A tyrosine on one strand of the target offers a binder both an aromatic ring to lean on and a partner for hydrogen bonds. Around it lies a largely hydrophobic surface of the sn-glycerol-3-phosphate transporter from Burkholderiales, which a 70-residue minibinder meets with two helices. Every structure here is computed, and each binding outcome is inferred from those models rather than measured.

Target sequence: MKFPALASAVCACGVSICAPAHTVPAATDAPDTPPATVAAPAPSTAPAENVWRLMYSPLTYHYSRDPDHQYVWMLGVERERPNGVVSGLTYFSNSFGQPSAYAYVGQRLTDFSDWNRLYAQWTAGLIYGYKPPFDDKVPLNYKGFSPGLVLTVGWQLTPTLSTQVNVLGNSALMFQLSAVVP

Starting binder: LEELIRDYDQFENDVSFLIDFGEDRAAGSDNEGQRFHLGIFVAILKAARERTRAAYLAALPEAEREAAHQ

The predicted pose of the binder on its target:
């Protein structure tokens, strides 16, 4: 299975719709100004304006088995500024079934030579929600608050939709879809 | 024209892979909540595939005319 898998997302085996042409379903009945970018996936520059994204994860893979692990899902919102700085808030069910949140800042990285759809990102912030009996499952946990660091590799499917994998410390990989809010 | 077709082919391959991935994971899951959320994941991708296909088909005649004019 060389063509499928996340390796395909990393290896960039396909072609996106980059044309500036109007699209009837994406455009209203009257043509509006098309997006300012003439190439998608995004070029080596950050966006010209703030971009807001909704994020959704249905699947997290844990490296180690733990009988206490529960199903993890996530919803979130993220803002990307013109210089690639991101900030966001996620609400998620942590690995132990506890409602949790992660508030963060970070940087989106898009300049990877010929890999136009590829992006990376790091974020750092505060996690809240790891409480007894699982308050020892994250480092530096104080009354439910812990520092967080997330590394991301992502792939732009269309100008408005992407998929990414979030590296959650040394514990798990989270699979995510992200959509630009109009 | 060639860039439009190439970009669409890449999208179609990428999104079809993710749909297959989501369906395979849902079929193998014992967790009702996980199957439900993977169904939503797949539904989002299928809707994006249909929207992008429609946009591509609408753009194709104009791209063909512009290529022929140049």
């Amino acid at each position: 299975m060389k063509f499928p898998a996340l390796a395909s997302a990393v290896c960039a085996c396909g072609v996106s719709i980059c044309a500036p042409a109007h699209t009837v379903p994406a455009a209203t009945d009257a043509p509006d100004t098309p997006p300012a970018t003439v190439a998608a996936p995004a070029p080596s520059t950050a966006p010209a304006e703030n971009v807001w994204r909704l994020m959704y994860s249905p699947l997290t893979y844990h490296y180690s088995r733990d009988p206490d692990h529960q199903y993890v899902w996530m919803l979130g919102v993220e803002r990307e500024r013109p210089n690639g700085v991101v900030s966001g808030l996620t609400y998620f069910s942590n690995s132990f079934g506890q409602p949790s949140a992660y508030a963060y800042v970070g940087q989106r990285l898009t300049d990877f030579s010929d890999w136009n759809r590829l992006y990376a990102q790091w974020t750092a912030g505060l996690i809240y929600g790891y409480k007894p009996p699982f308050d020892d499952k994250v480092p530096l946990n104080y009354k439910g608050f812990s520092p967080g660091l997330v590394l991301t590799v992502g792939w732009q499917l269309t100008p408005t939709l992407s998929t990414q994998v979030n590296v959650l410390g040394n514990s798990a990989l989270m699979f995510q879809l992200s959509a630009v809010v109009p | 024209l060639e860039e439009l077709i190439r970009d669409y082919d890449q999208f179609e391959n990428d999104v079809s892979f993710l749909i297959d991935f989501g369906e395979d994971r849902a079929a193998g899951s014992d967790n009702e909540g996980q199957r439900f959320h993977l169904g939503i994941f797949v539904a989002i991708l299928k809707a994006a595939r249909e929207r992008t296909r429609a946009a591509y088909l609408a753009a194709l005649p104009e791209a063909e005319r512009e290529a022929a004019h140049q």

The binder's helix 1 runs past target Arg117, Trp155 and Leu157, while helix 2 covers that tyrosine, Tyr56, along with target Pro58, Tyr71 and Leu177. All mutations are in the binder, and each mutant is made from, and compared with, the parent sequence, meaning the best design so far.

Asp9, on helix 1, has no lasting contact with the target. Does Asp9 to Asn reduce the binder's affinity?

Prediction: No, affinity seems steady. The binder shifts, but Asn9 finds no partner either, so this charge probably matters little. The parent sequence stays.

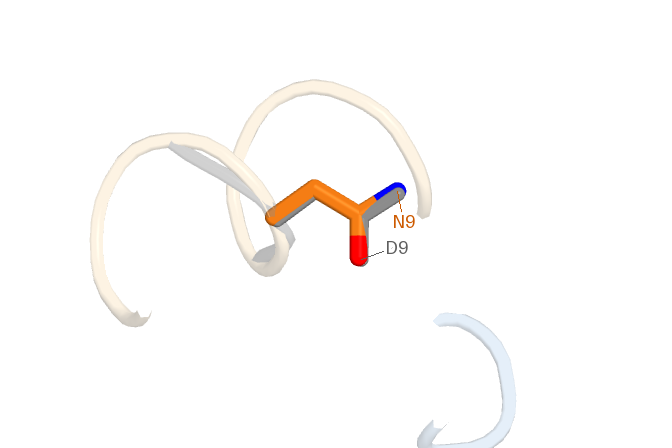
Asp9 to Asn, with the old binder laid onto the new pose: old side chains are gray, new ones orange and target residues blue, though none is near enough to appear here. These views use one predicted model apiece and draw its polar contacts as dashes; only those that persist from model to model count as bonds in the text.

Asp7, on helix 1, grazes target Ala40 and Arg117. What's the binding outcome of Asp7 to Val?

Prediction: A large reduction. The binder moves, and Val7 rests against target Ala39 and Pro41. Losing a negative charge near the arginine may encourage a poorer placement.

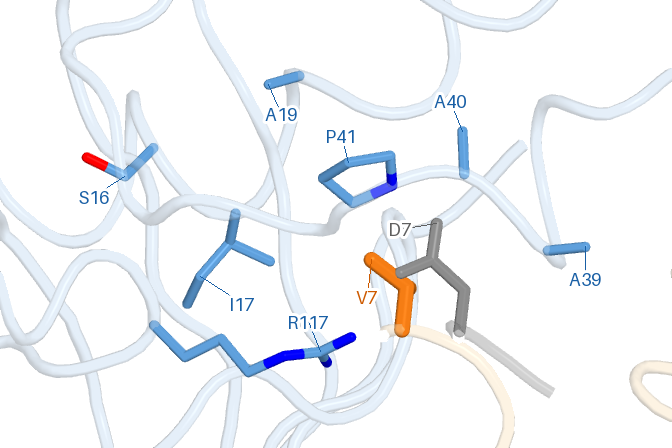
Asp7 to Val, with target Ala39, Ala40, Pro41 and Arg117.

Ala55 and Ala58, on helix 2, make no consistent target contact. Does pairing Ala55 to Ile with Ala58 to Gly reduce affinity?

Prediction: Yes, it reduces it sharply. The mutant cannot be placed reliably on the target. Contacts do not explain this, though both new residues favor a helix less than alanine does.

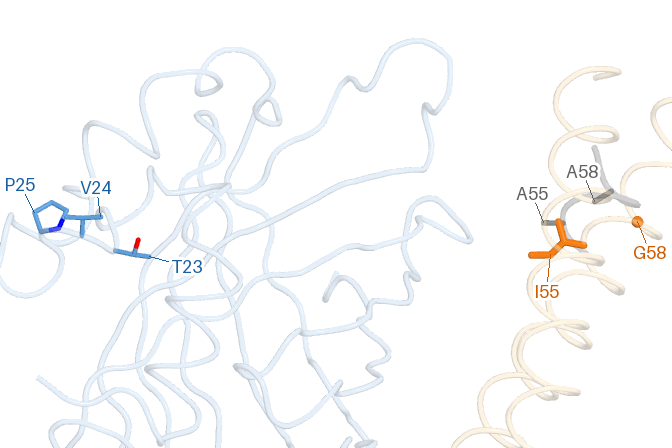
Ala55 to Ile and Ala58 to Gly, with target Thr23, Val24 and Pro25.

Gln10, on helix 1, lies against target Arg117. Is Gln10 to Arg affinity-enhancing, affinity-reducing or neutral?

Prediction: Affinity-reducing. The binder shifts, and Arg10 still touches target Arg117, bringing positive charges close together. Repulsion is the likely cost.

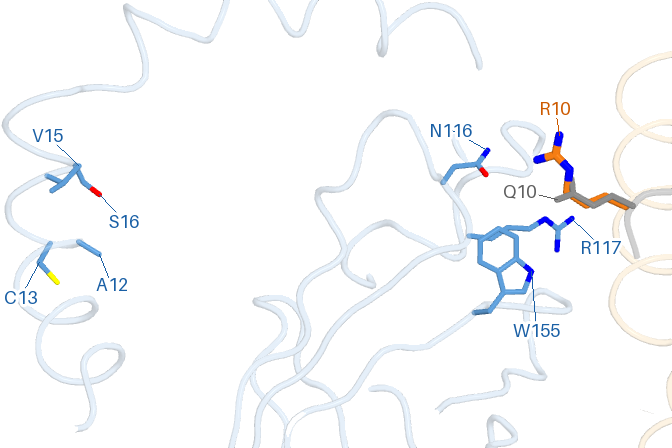
Gln10 to Arg, with target Asn116, Arg117 and Trp155.

Thr52, on helix 2, just reaches target Thr158. Will Thr52 to Lys let the binder engage the target more strongly?

Prediction: No, about as strongly. Lys52 holds no contact, and in the shifted pose binder Asp7 forms a salt bridge with target Arg117, apparently without net benefit. The mutation is not kept.

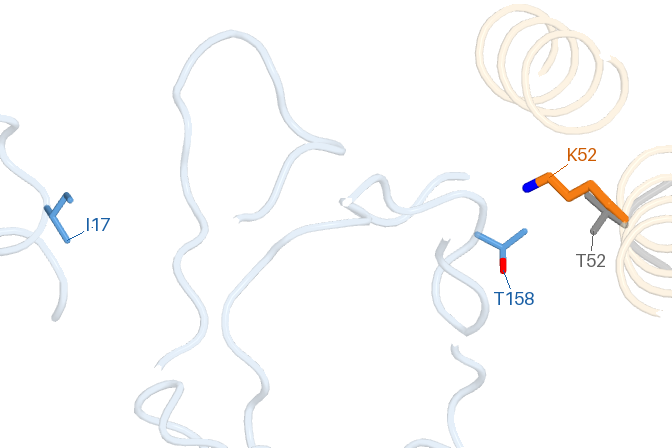
Thr52 to Lys, with target Ile17 and Thr158.

Ile40, on helix 2, leans on target Tyr56. How would you rate Ile40 to Lys: helps, hurts or neutral?

Prediction: Hurts, badly. No dependable bound arrangement emerges. Isoleucine probably gives the ring a nonpolar cover, whereas lysine brings a charge that is costly to bury.

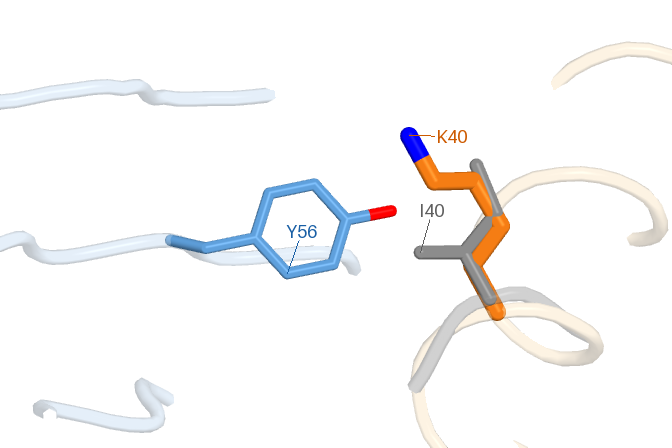
Ile40 to Lys, with target Tyr56.

Phe11, on helix 1, presses against target Leu157 and Thr158. Does Phe11 to Val reduce the binder's affinity?

Prediction: No, affinity seems to increase. The binder repositions, with Val11 only brushing target Arg117, Leu157 and Thr158. A smaller nonpolar side chain may let the helix settle better. This mutant becomes the parent sequence.

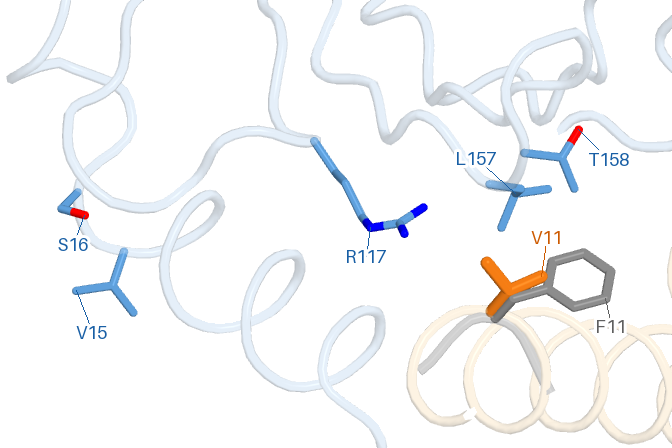
Phe11 to Val, with target Arg117, Leu157 and Thr158.

Gly33, on helix 2, makes glancing contact with target Tyr71. What's the binding outcome of Gly33 to Gln?

Prediction: An improvement. Gln33 lies against that tyrosine, supplying a side chain where there was none, and may also steady the helix. It joins Val11 in the parent sequence.

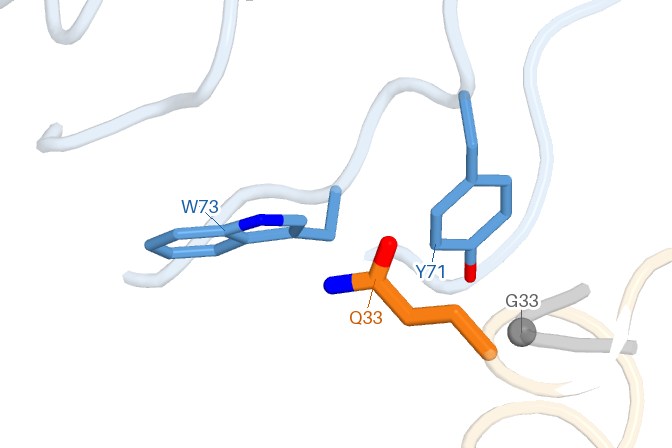
Gly33 to Gln, with target Tyr71 and Trp73.

Leu4, on helix 1, skims target Ala39. His37, on helix 2, hydrogen-bonds to target Tyr56 and nestles among Tyr56, Pro58 and Tyr71. Does combining Leu4 to Glu with His37 to Glu reduce affinity?

Prediction: Yes, it reduces it greatly. The binder's position becomes uncertain. Losing the well-connected histidine is a plausible cause, but the two mutations cannot be separated.

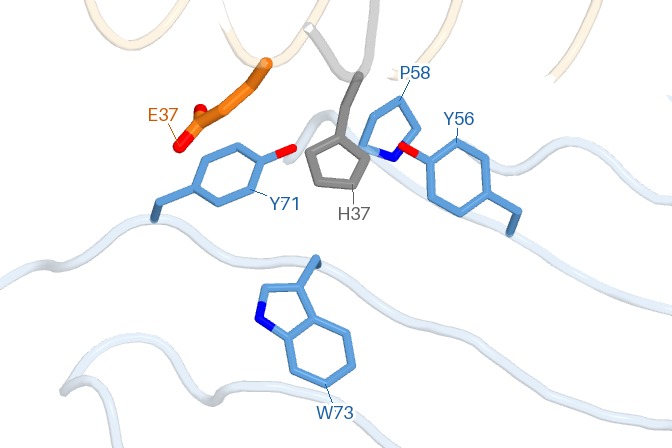
His37 to Glu, with target Tyr56, Pro58, Tyr71 and Trp73.

Gln34, on helix 2, rests on target Tyr71. Would you classify Gln34 to Ile as affinity-enhancing, affinity-reducing or neutral?

Prediction: Affinity-reducing. Ile34 meets the same tyrosine, so the contacts offer no clear reason. A flexible polar side chain may suit this spot better than a branched, greasy one.

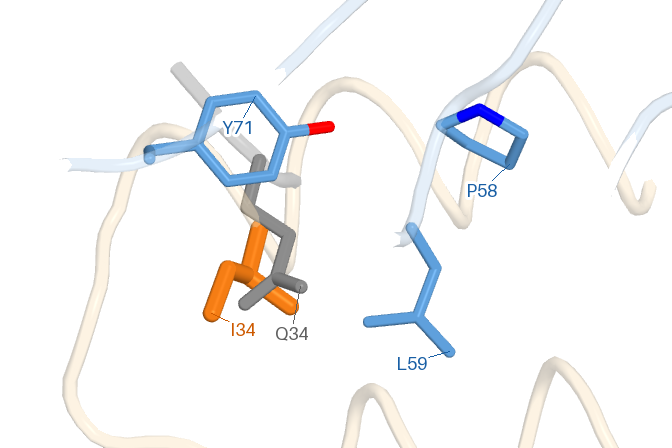
Gln34 to Ile, with target Pro58, Leu59 and Tyr71.

Asp14, on helix 1, hydrogen-bonds to target Trp155, and Leu45, on helix 2, sits against target Leu177. Will Asp14 to Thr plus Leu45 to Lys let the binder engage more strongly?

Prediction: No, far less strongly. The mutant has no convincing fit to the target. Threonine may miss the hydrogen bond, and lysine puts charge beside a leucine; either or both could be responsible.

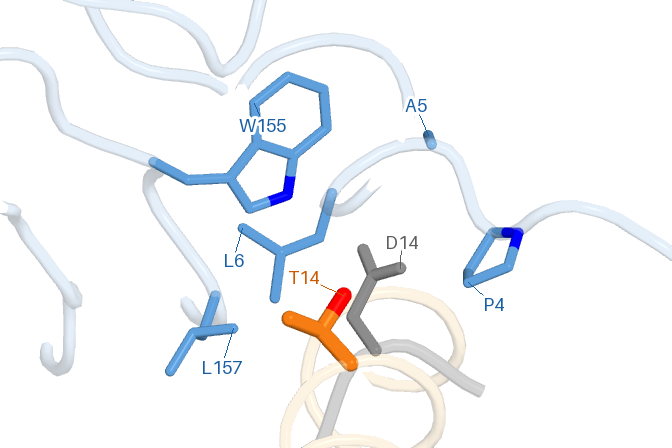
Asp14 to Thr, with the mutant laid onto the earlier design's pose beside target Trp155 and Leu157.

Val11 lightly touches target Arg117, Leu157 and Thr158, while binder Ala55 has no regular partner. Does Val11 to Phe with Ala55 to Glu help, hurt or prove neutral?

Prediction: Hurts. Phe11 again presses on target Leu157 and Thr158, and Glu55 stays free. Binder Val15 loses contact with target Leu157, as does binder Ile44 with target Leu161. Given the earlier single mutation at position 11, the bulky ring is the likelier cause.

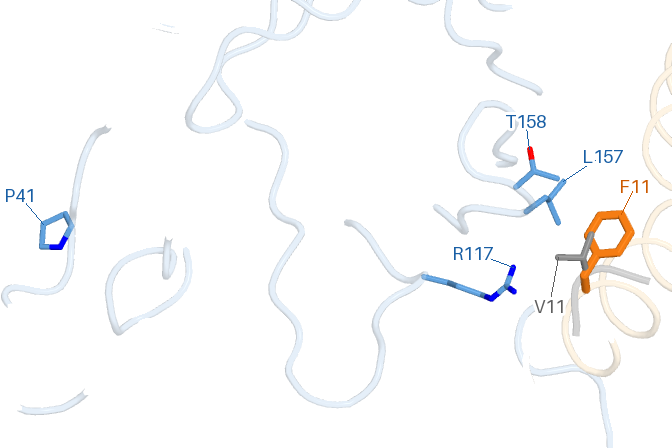
Val11 to Phe, with target Arg117, Leu157 and Thr158.

The parent sequence still has Val11 at the fringe of target Arg117, Leu157 and Thr158. Does Val11 to Asp reduce the binder's affinity?

Prediction: Yes, affinity seems to decrease steeply. Asp11 forms a salt bridge with target Arg117, but the binder moves: its Val15 leaves target Leu157, and its Phe17 and Leu18 leave target Leu6. The charge pair apparently cannot repay the lost hydrophobic contact.

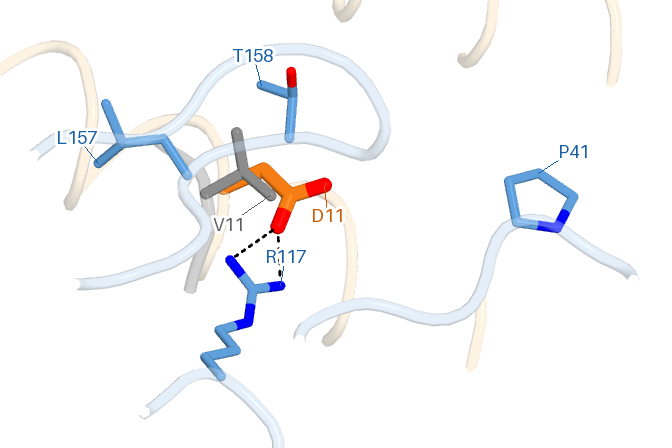
Val11 to Asp, with target Arg117, Leu157 and Thr158.

Leu4, on helix 1, only skims target Ala39. What's the binding outcome of Leu4 to Phe?

Prediction: A reduction. Phe4 finds no stable partner. Binder His37 gains target Trp73, but binder Val15 and Phe17 lose target Leu157 and Leu6, respectively, so the cost may be indirect.

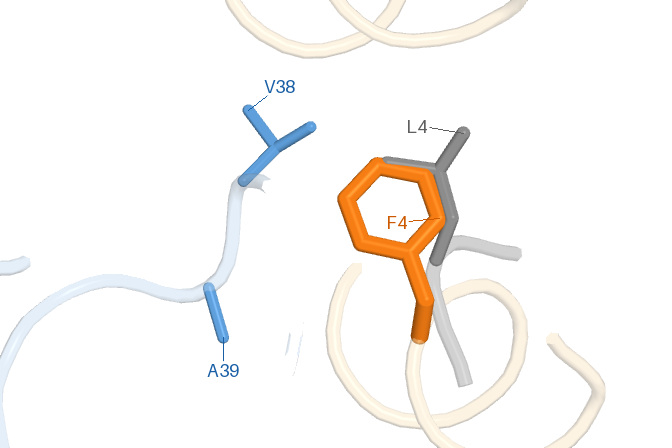
Leu4 to Phe, with target Val38 and Ala39.

Asn31, in a binder loop, grazes target Tyr71, and binder Gln33 lies against it. Does Asn31 to Trp together with Gln33 to Phe reduce affinity?

Prediction: Yes, it reduces it severely. The complex can no longer be modelled with confidence. Two large rings may crowd the tyrosine, though neither can be blamed individually.

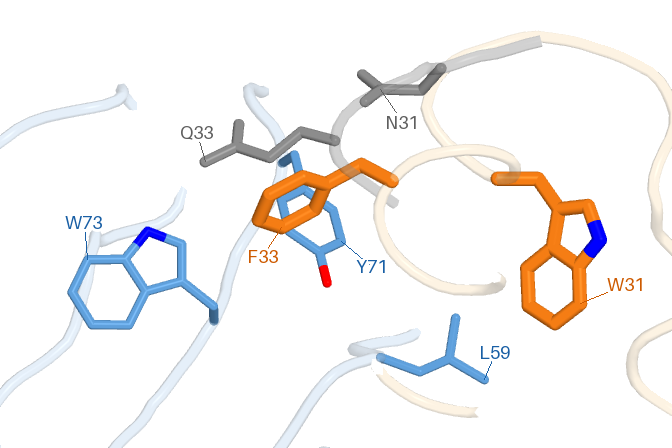
Asn31 to Trp and Gln33 to Phe, with the mutant laid onto the earlier design's pose beside target Leu59, Tyr71 and Trp73.

Leu38, on helix 2, covers target Pro58. Is Leu38 to Val affinity-enhancing, affinity-reducing or neutral?

Prediction: Affinity-reducing. Val38 hardly reaches the proline. It is still nonpolar, but probably too short to fill the space.

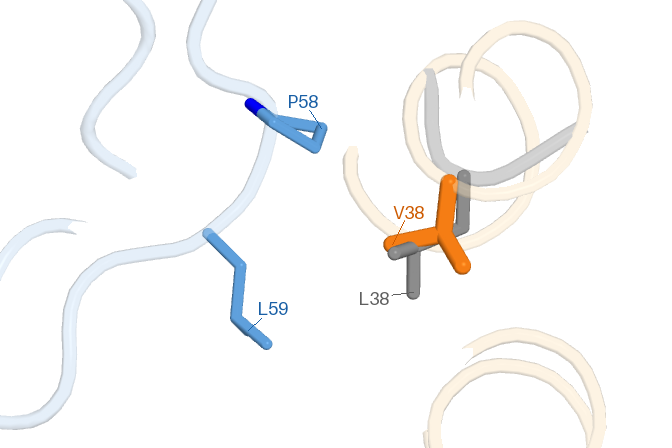
Leu38 to Val, with target Pro58 and Leu59.

On helix 2, Gln34 meets target Tyr71, and Phe41 spans target Pro58 and Leu177. Will Gln34 to Glu plus Phe41 to Ser let the binder engage more strongly?

Prediction: Yes, more strongly. Glu34 keeps the tyrosine, and Ser41 keeps only the proline. As the binder shifts, its His37 gains target Trp73, while its Val15 and Phe17 lose target Leu157 and Leu6. Similar changes accompany Leu4 to Phe, so they do not explain the gain. Less bulk may let helix 2 reseat, but neither mutation can be credited alone. Both enter the parent sequence.

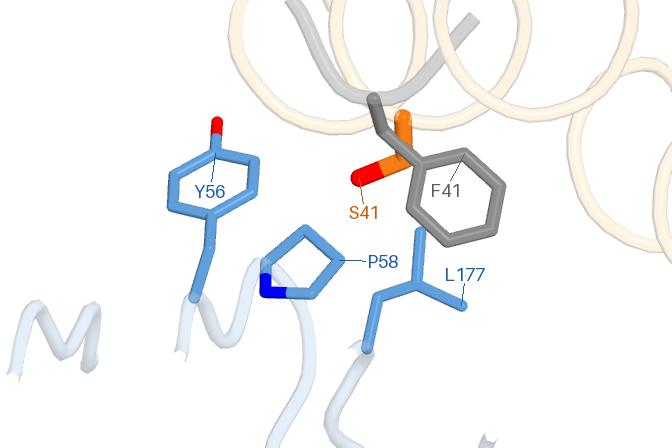
Phe41 to Ser, with target Tyr56, Pro58 and Leu177.

Arg25, on helix 1, brushes target Leu59, while Glu50, on helix 2, has no lasting contact. How would you rate Arg25 to Thr with Glu50 to Ala: helps, hurts or neutral?

Prediction: Neutral. In a shifted pose, Thr25 and binder Glu34 settle against target Leu59, and Ala50 stays free. Binder Val15 and Phe21 pick up target Leu157 and Leu6, respectively, but binder His37 loses target Trp73. These changes may offset one another, and the parent sequence stays.

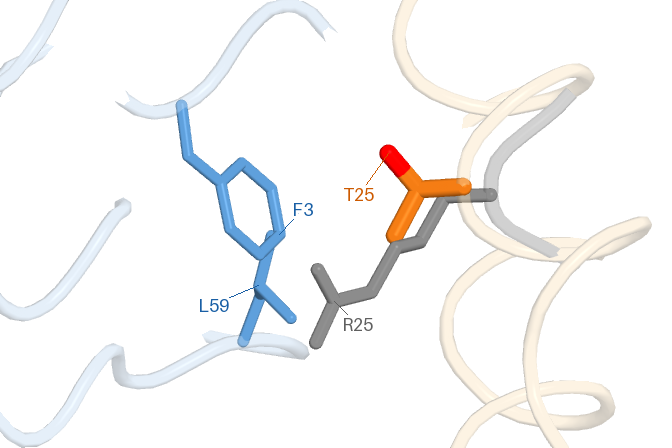
Arg25 to Thr, with target Phe3 and Leu59.

The best design overall carries Phe11 to Val, Gly33 to Gln, Gln34 to Glu and Phe41 to Ser. It is predicted to bind far better than the starting binder, and its interface is modelled with confidence.

Final binder: LEELIRDYDQVENDVSFLIDFGEDRAAGSDNEQERFHLGISVAILKAARERTRAAYLAALPEAEREAAHQ

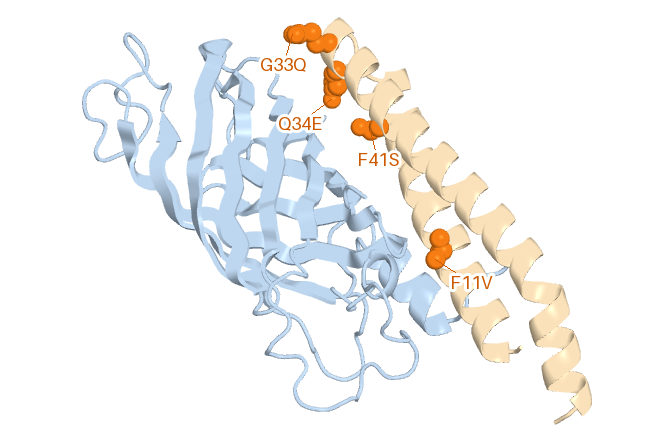
The final complex, with the target pale blue, the binder pale orange and side chains that differ from the start as orange spheres.

The predictions favor a helix 2 centered on His37, which hydrogen-bonds to target Tyr56 and touches target Pro58, Tyr71 and Trp73. Nonpolar binder side chains surround it: Ile40 on target Tyr56, a full-length Leu38 on target Pro58, and Ile44 and Leu45 on target Leu177. Target Tyr71 appears to suit flexible polar partners, with glutamine at binder position 33 and glutamine or glutamate at 34. That glutamate and the small Ser41 are supported only as a pair.

On helix 1, the favored design has uncharged Gln10 beside target Arg117, a small nonpolar residue at position 11, Asp14 hydrogen-bonded to target Trp155, and Leu18 and Phe21 against target Leu157 and Leu59. The predictions argue against positive charge next to target Arg117, valine in place of binder Asp7, and charged side chains at hydrophobic contacts, even when a salt bridge results. They also disfavor bulky rings at binder positions 4 and 11, and suggest caution with added rings around target Tyr71 or helix-weakening mutations away from the interface.